# Shaping a nanobody against a plant L-dopachrome isomerase

The nanobody covers a patch on L-dopachrome isomerase from a flowering plant, where the end of a helix meets several loops. An aromatic side chain and small nonpolar surfaces lie among acidic and polar groups.

Target sequence: MPTLNLFTNLPVDTVVASDILRDATKAVAKIIGKPESYVMILLNGGVPIAFAGTEEPAAYGELISIGGLGPSVNGKLSSTIAEILQTKLYIDSSRFYIKFYDVQRSFFGFNGSTF

Starting nanobody: QVQLQESGGGLVQAGGSLRLSCAASGTDLRIVGAGWYRQAPGKERELVAGITSGGKTFYADSVKGRFTISRDNAKNTVYLQMNSLKPEDTAVYYCAVIVLILDSSRPYNFYWGQGTQVTVSS

A model of the two together, with the target as the first chain:
Amino acid sequence: MPTLNLFTNLPVDTVVASDILRDATKAVAKIIGKPESYVMILLNGGVPIAFAGTEEPAAYGELISIGGLGPSVNGKLSSTIAEILQTKLYIDSSRFYIKFYDVQRSFFGFNGSTF
Amino acid sequence: QVQLQESGGGLVQAGGSLRLSCAASGTDLRIVGAGWYRQAPGKERELVAGITSGGKTFYADSVKGRFTISRDNAKNTVYLQMNSLKPEDTAVYYCAVIVLILDSSRPYNFYWGQGTQVTVSS
């Protein structure tokens, strides 16, 4: 159920996208402490982004989880996801925002119900 | 149209050096990010080194301290200086670049080079 939604103004080649999806899945699962089978990663390329008054390469992320978040975990997630974007898309970590959402089970739908 | 020209590969003895080049040509373009990847026979393509739009460099652990990536913005060219080469560095090396094309409705574009063979003999 951890869901990472990533947006960038850069194009994402098919091979690079597969690498990002796999690396992000492993990292999110490991850092939050949940099975990879519960992790969803969305990657949206070619989205117009302005940050600090420029359209230079940038990214935005949202990470949603039913628990498992907190200051230490969030810091590790932020740095690890930034490193993936830097190594795969050459985006400076200083041009990446990520927001974390801790949600209740009843507000997260799955398999025709809630958790 | 953007074209990439890779050069600088070849055969070298262990301990030797090579310098790979990847030049982007086209009208009104700028490299905003680049990396070098390599693929050995029977293996997956792996990241070797990269450089961000802000100029930050990064390297795979296996090449750190031996390889240096750099960029010449005036020539729209990215370089990989490879020192202290080992037989394990033998692979086809590919540059990957993200290019800003001015006055385009899709200003950022991703390109792969055609690959250049590097062979390190023992």
């Amino acid at each position: 159920m951890p869901t990472l939604n990533l947006f960038t103004n850069l194009p994402v080649d098919t091979v690079v996208a597969s690498d990002i999806l796999r690396d992000a899945t492993k990292a999110v699962a490991k850092i939050i402490g949940k099975p990879e089978s519960y992790v969803m990663i969305l990657l949206n390329g070619g989205v117009p982004i302005a940050f600090a008054g420029t359209e230079e390469p940038a990214a935005y992320g949202e990470l949603i989880s039913i628990g498992g978040l907190g200051p230490s975990v969030n810091g590790k997630l932020s740095s690890t996801i930034a490193e993936i974007l830097q190594t795969k898309l050459y985006i400076d970590s200083s041009r990446f925002y990520i927001k974390f959402y801790d949600v209740q089970r009843s507000f997260f739908g799955f398999n025709g119900s809630t958790f | 149209q953007v074209q990439l020209q890779e050069s600088g590969g070849g055969l070298v003895q262990a301990g030797g050096s090579l310098r790979l080049s990847c030049a982007a040509s086209g009208t009104d373009l700028r490299i905003v990010g680049a990396g070098w990847y390599r693929q050995a026979p029977g293996k997956e393509r792996e990241l070797v080194a990269g450089i961000t739009s802000g100029g930050k460099t990064f390297y795979a652990d296996s090449v750190k301290g031996r390889f240096t990536i750099s960029r010449d913005n005036a020539k729209n060219t990215v370089y990989l200086q490879m020192n202290s080469l080992k037989p394990e560095d033998t692979a086809v090396y590919y540059c990957a670049v993200i290019v800003l094309i001015l006055d385009s409705s899709r200003p950022y574009n991703f390109y792969w080079g055609q690959g250049t063979q590097v062979t390190v003999s023992s």

Residues are numbered sequentially along each chain, without an antibody numbering scheme. All structures and binding effects here are model predictions, and experiments might disagree.

Initially, the binder's CDR2 lies against target Gln86, Thr87, Tyr90 and Asp92, while CDR3 reaches target Asn9, Leu10 and Pro57. Every mutation is in the binder, and each variant is compared with the working design, the best so far.

## Serine 53 to tyrosine, alanine 96 to arginine, aspartate 103 to glycine

Ser53 in CDR2 touches target Pro57 and hydrogen-bonds to Asp92. In CDR3, Ala96 grazes target Tyr90 and Asp103 has no stable contact.

Predicted affinity increases greatly, and all three mutations enter the working design. Tyr53 lies against target Glu56 and Pro57, hydrogen-bonding to Glu56. Arg96 rests on target Tyr90 and hydrogen-bonds to it and the Lys88 backbone, while Gly103 stays uninvolved. Binder Phe110 moves onto target Leu89 and Tyr90, and binder Arg30 loses its salt bridge to target Glu56. The longer side chains plausibly fill unused space, but their shares cannot be separated here.

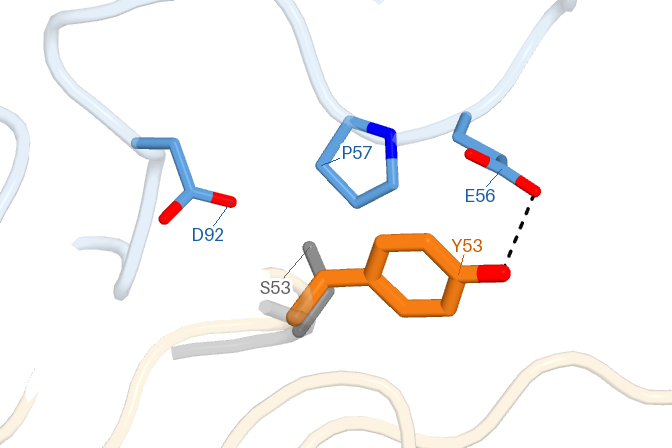
Serine 53 to tyrosine near target Glu56, Pro57 and Asp92, with the old side chain gray, the new orange and the target blue. Here and below, any dashes link polar atoms that lie close in one sampled model; some don't hold up in repeat predictions, and the text doesn't count them.

## Isoleucine 98 to valine

Ile98 in CDR3 sits against target Leu10 and Tyr90. Predicted affinity increases, so valine is kept. It only brushes those residues, and binder Tyr53 loses its hydrogen bond to target Glu56. The contacts do not explain the gain.

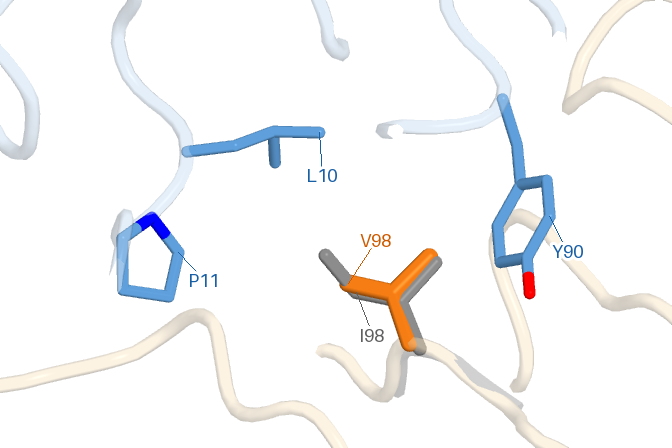
Isoleucine 98 to valine near target Leu10, Pro11 and Tyr90.

## Glycine 35 to tyrosine, glycine 54 to arginine, phenylalanine 58 to serine

Gly35 in CDR1 skims target Tyr90. In CDR2, the Gly54 backbone hydrogen-bonds to target Asp92, and Phe58 covers target Gln86, Thr87 and Tyr90.

Predicted affinity decreases sharply, and no reliable binding arrangement emerges. Crowding at either glycine, or the missing ring, could be responsible.

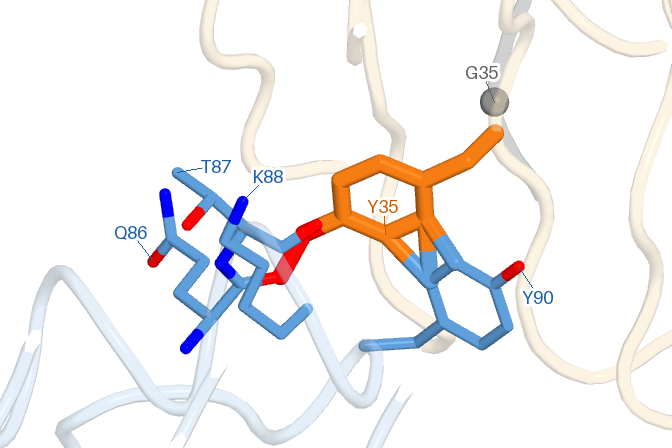
Glycine 35 to tyrosine near target Gln86, Thr87, Lys88 and Tyr90.

## Tyrosine 53 to serine, glycine 54 to arginine, arginine 96 to alanine

Tyr53 contacts target Glu56 and Pro57, Gly54 bonds to target Asp92, and Arg96 engages target Lys88 and Tyr90.

The variant shows a large decrease in predicted affinity. Ser53 keeps target Pro57 and adds a backbone bond to Tyr90, which Ala96 hardly reaches. Arg54 forms a salt bridge with target Glu56 but approaches the like-charged target Arg95. The new bonds apparently cannot offset this repulsion and the lost contacts.

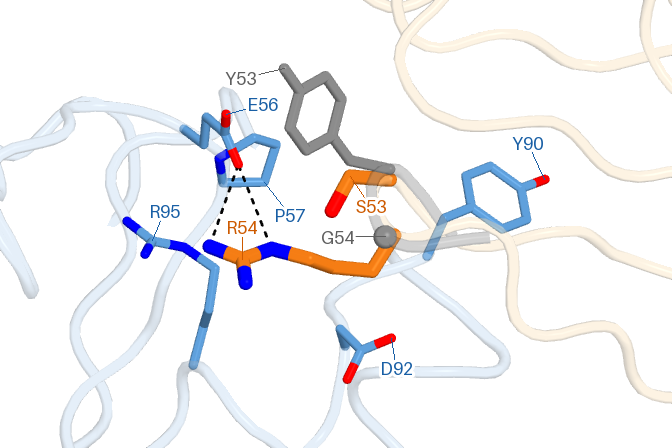
Tyrosine 53 to serine and glycine 54 to arginine near target Glu56, Pro57, Tyr90, Asp92 and Arg95.

## Alanine 34 to leucine, glycine 54 to isoleucine, arginine 96 to tyrosine

Ala34 in CDR1 grazes target Tyr90, while Gly54 and Arg96 hydrogen-bond to target Asp92, Lys88 and Tyr90.

Predicted affinity decreases steeply. The binder shifts: Leu34 adds little, Ile54 has no lasting contact, and Tyr96 meets target Val16. Binder Tyr37 and Thr52 also lose their hydrogen bonds, suggesting a broadly disrupted polar network.

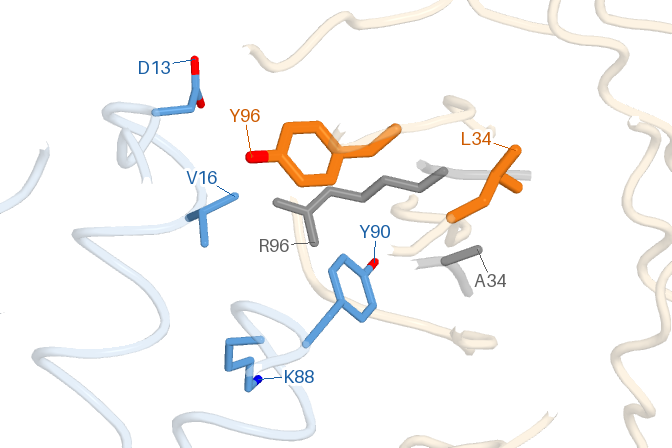
Arginine 96 to tyrosine and alanine 34 to leucine near target Asp13, Val16, Lys88 and Tyr90.

## Isoleucine 51 to valine

Ile51 in CDR2 makes only glancing contact with target Tyr90. Predicted affinity decreases. Valine is equally marginal, but binder Val32, Lys56 and Arg96 lose packing contacts, although Tyr53 regains its bond to target Glu56. Isoleucine may help position its neighbors.

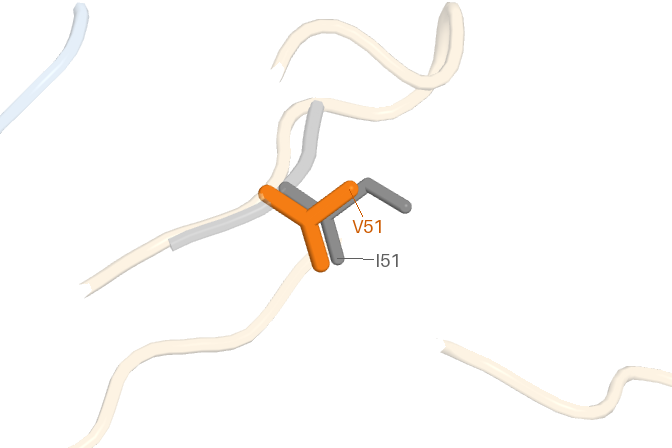
Isoleucine 51 to valine, with no target residue close enough to draw.

## Glycine 33 to asparagine

Gly33 in CDR1 lightly touches target Tyr90. Predicted affinity decreases greatly, with no dependable placement of the binder. There may be no room for a side chain, or the loop may need glycine's backbone flexibility.

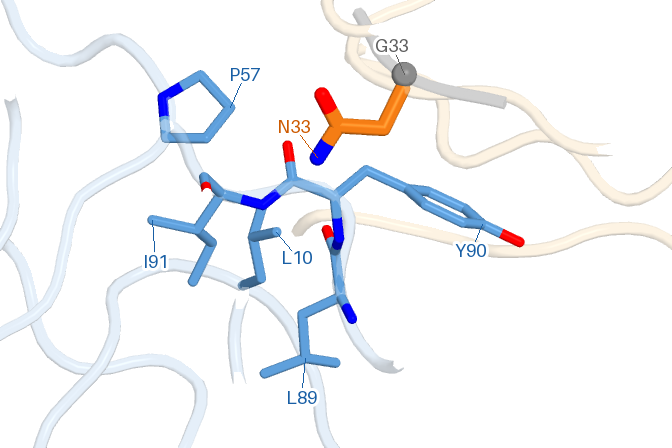
Glycine 33 to asparagine, overlaid on the working design's pose, near target Leu10, Pro57, Leu89, Tyr90 and Ile91.

## Lysine 56 to histidine

Lys56 in CDR2 leans on target Gln86 and hydrogen-bonds to it. Predicted affinity is essentially unchanged, and lysine stays. Histidine keeps the bond without the packing, suggesting that a polar partner suffices for this glutamine.

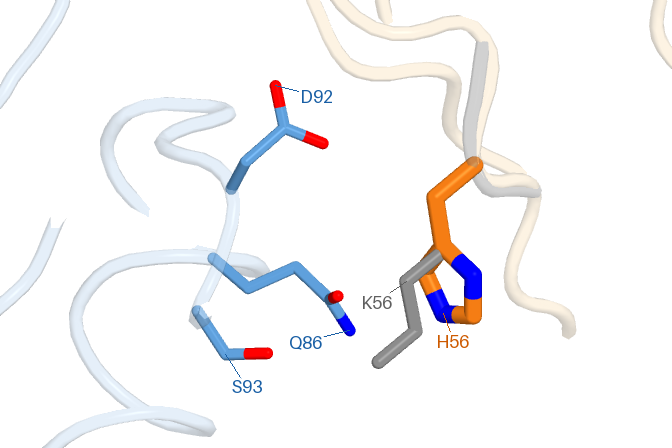
Lysine 56 to histidine near target Gln86, Asp92 and Ser93.

## Glycine 33 to phenylalanine, phenylalanine 58 to serine, arginine 96 to leucine

All three original residues border target Tyr90; Phe58 also contacts target Gln86 and Thr87, and Arg96 the Lys88 backbone.

A large decrease in predicted affinity follows, and the complex has no trustworthy pose. Added bulk, a lost ring and lost hydrogen-bond donors may all contribute.

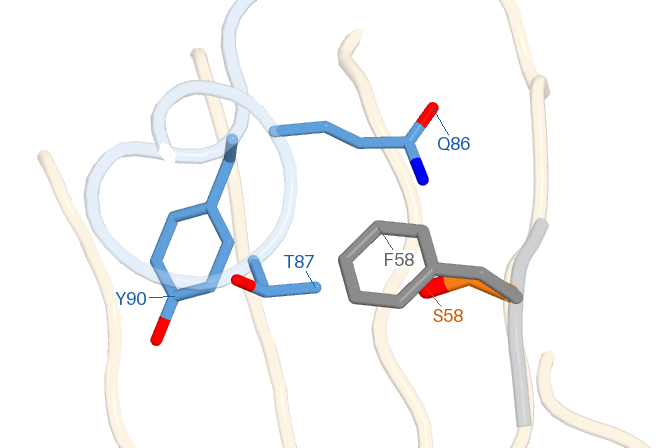
Phenylalanine 58 to serine, overlaid on the working design's pose, near target Gln86, Thr87 and Tyr90.

## Tyrosine 108 to isoleucine

Tyr108 in CDR3 spans target Asn9, Leu10, Pro11 and Pro57 and hydrogen-bonds to the Glu55 backbone. Predicted affinity decreases sharply. Of these partners, isoleucine retains only Leu10. Bridging the two target loops probably takes tyrosine's broad ring and hydroxyl.

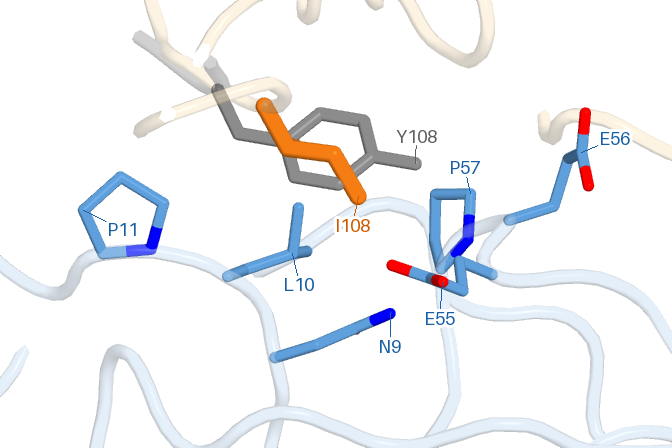
Tyrosine 108 to isoleucine near target Asn9, Leu10, Pro11, Glu55, Glu56 and Pro57.

## Phenylalanine 58 to threonine

Phe58 lies across target Gln86, Thr87 and Tyr90. With this mutation, predicted affinity decreases. Threonine hydrogen-bonds to target Gln86 and touches Thr87 but misses Tyr90. One polar bond seems a poor exchange for aromatic coverage.

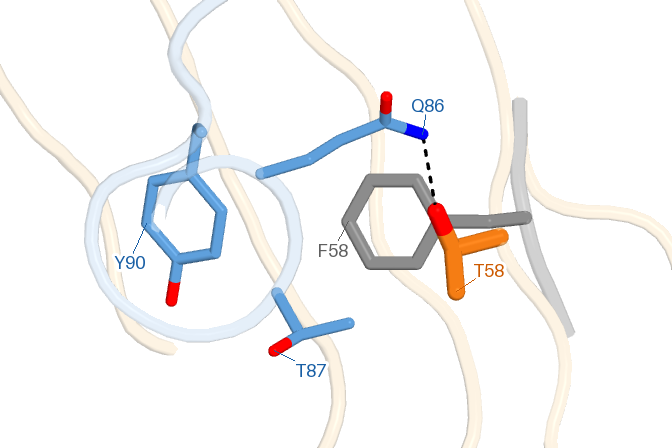
Phenylalanine 58 to threonine near target Gln86, Thr87 and Tyr90.

## Threonine 52 to serine, tyrosine 108 to asparagine, phenylalanine 110 to proline

Thr52 in CDR2 touches target Tyr90 and hydrogen-bonds to Asp92. In CDR3, Tyr108 bridges two target loops, and Phe110 nestles against target Leu10, Pro11, Leu89 and Tyr90.

Predicted affinity decreases greatly, and the binder repositions. Ser52 keeps its bond, but Asn108 makes a backbone bond to target Asp13 and Pro110 moves to target Val15 and Val16. Removing both rings likely unseats CDR3.

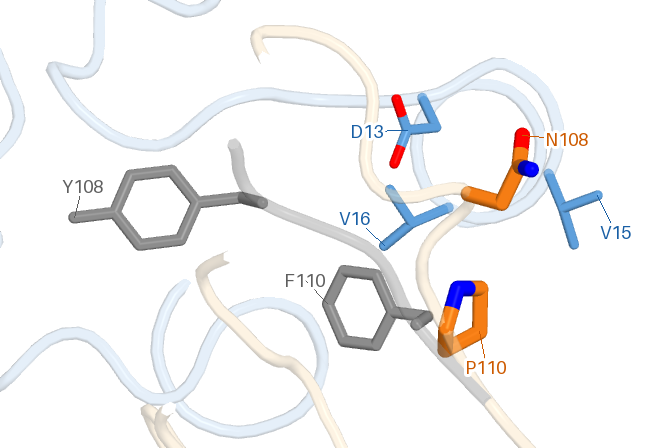
Tyrosine 108 to asparagine and phenylalanine 110 to proline near target Asp13, Val15 and Val16, with the old binder overlaid on the new pose.

## Tyrosine 53 to histidine

Tyr53 rests on target Glu56 and Pro57. Predicted affinity holds about steady, and tyrosine is retained. Histidine preserves both contacts and hydrogen-bonds to Glu56, so either flat, polar ring appears suitable.

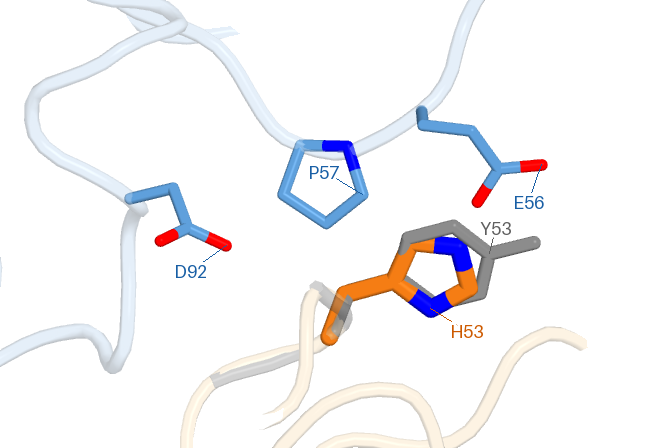
Tyrosine 53 to histidine near target Glu56, Pro57 and Asp92.

## Glycine 33 to tyrosine, alanine 34 to leucine, tyrosine 53 to asparagine

Gly33 and Ala34 skim target Tyr90, while Tyr53 covers target Glu56 and Pro57.

The decrease in predicted affinity is large. In an altered pose, Tyr33 contacts target Leu10 and Tyr90 and bonds to the Leu89 backbone. Leu34 and Asn53 have no stable partners, and binder Thr52 leaves target Asp92. Extra bulk in CDR1 may pry CDR2 away.

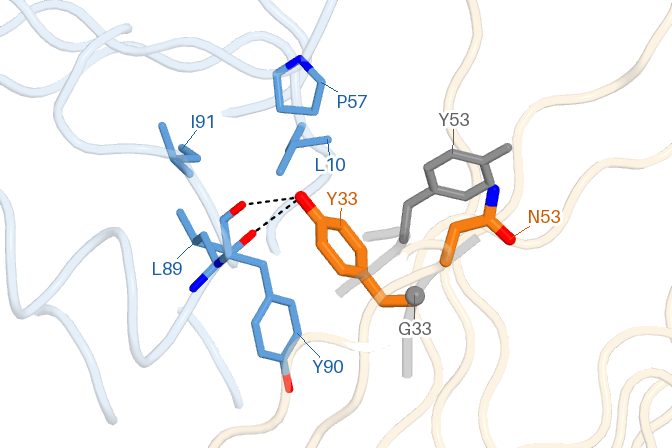
Glycine 33 to tyrosine and tyrosine 53 to asparagine near target Leu10, Pro57, Leu89, Tyr90 and Ile91, with the old binder overlaid on the new pose.

## Arginine 96 to glycine

Arg96 lies along target Tyr90, hydrogen-bonding to it and the Lys88 backbone. Predicted affinity decreases steeply. Glycine offers only a backbone bond to Tyr90, and binder Phe110 slips off target Leu10 and Pro11. This lone mutation shows that arginine matters, probably by reaching the target backbone and bracing Phe110.

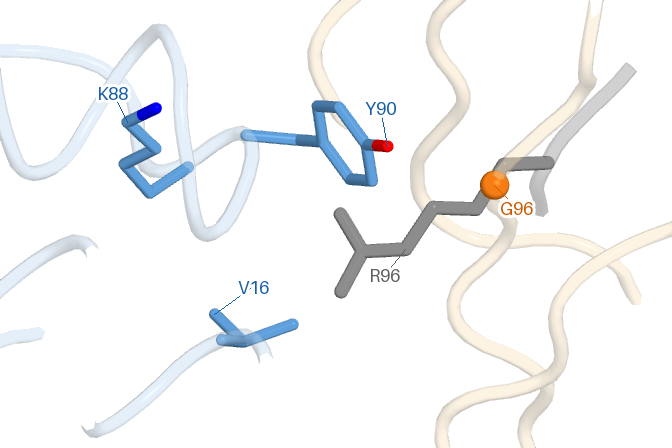
Arginine 96 to glycine near target Val16, Lys88 and Tyr90.

## Threonine 52 to glutamine, glycine 54 to serine, phenylalanine 58 to valine

Thr52 and Gly54 both hydrogen-bond to target Asp92, and Phe58 covers target Gln86, Thr87 and Tyr90.

Predicted affinity shows a large decrease, leaving the binder's placement uncertain. Disturbing both Asp92 partners while removing the ring may undo CDR2's fit.

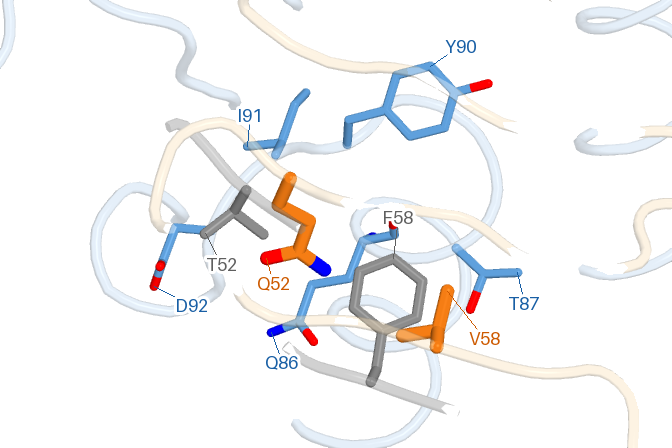
Threonine 52 to glutamine and phenylalanine 58 to valine near target Gln86, Thr87, Tyr90, Ile91 and Asp92.

## Glycine 33 to tryptophan

Gly33 sits just within reach of target Tyr90. Predicted affinity decreases greatly. Tryptophan contacts Tyr90, but the binder shifts, and its framework residues Tyr37 and Leu47 lose target Tyr90 and Thr87, respectively. As with asparagine, a side chain here seems incompatible with the original fit.

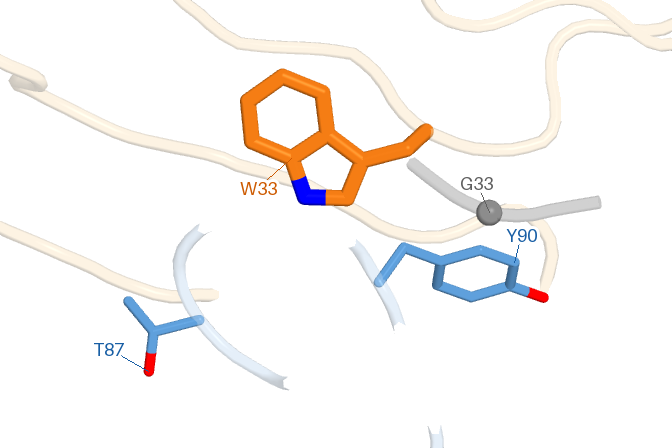
Glycine 33 to tryptophan near target Thr87 and Tyr90.

## The resulting design

The best design carries serine 53 to tyrosine, alanine 96 to arginine, isoleucine 98 to valine and aspartate 103 to glycine. Its predicted affinity is far above the starting nanobody's, and its interface is modelled with confidence.

Final nanobody: QVQLQESGGGLVQAGGSLRLSCAASGTDLRIVGAGWYRQAPGKERELVAGITYGGKTFYADSVKGRFTISRDNAKNTVYLQMNSLKPEDTAVYYCRVVVLILGSSRPYNFYWGQGTQVTVSS

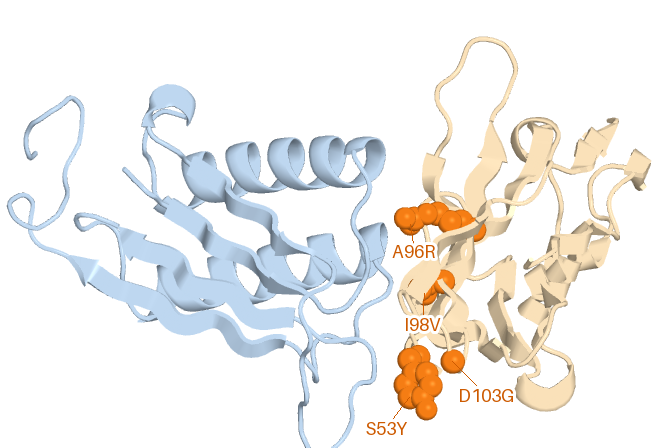
The final complex, with the target pale blue, the binder pale orange and side chains that differ from the start as orange spheres.

## What this target wants from a binder

The predictions favor surrounding target Tyr90 with hydrogen bonds from binder Tyr37 and Arg96 and with the rings of Phe58 and Phe110. Arginine at 96 also reaches the target Lys88 backbone, and tyrosine at 108 links the loops bearing target Leu10 and Pro57. Compact Thr52 and Gly54 serve target Asp92, though neither is tested alone.

Binder position 53 accepts tyrosine or histidine, and position 56 lysine or histidine. Valine is preferred to isoleucine at 98, and the reverse holds at 51. The predictions argue against adding a side chain at 33, shrinking 58, 96 or 108, and gaining a new contact at the cost of the overall pose.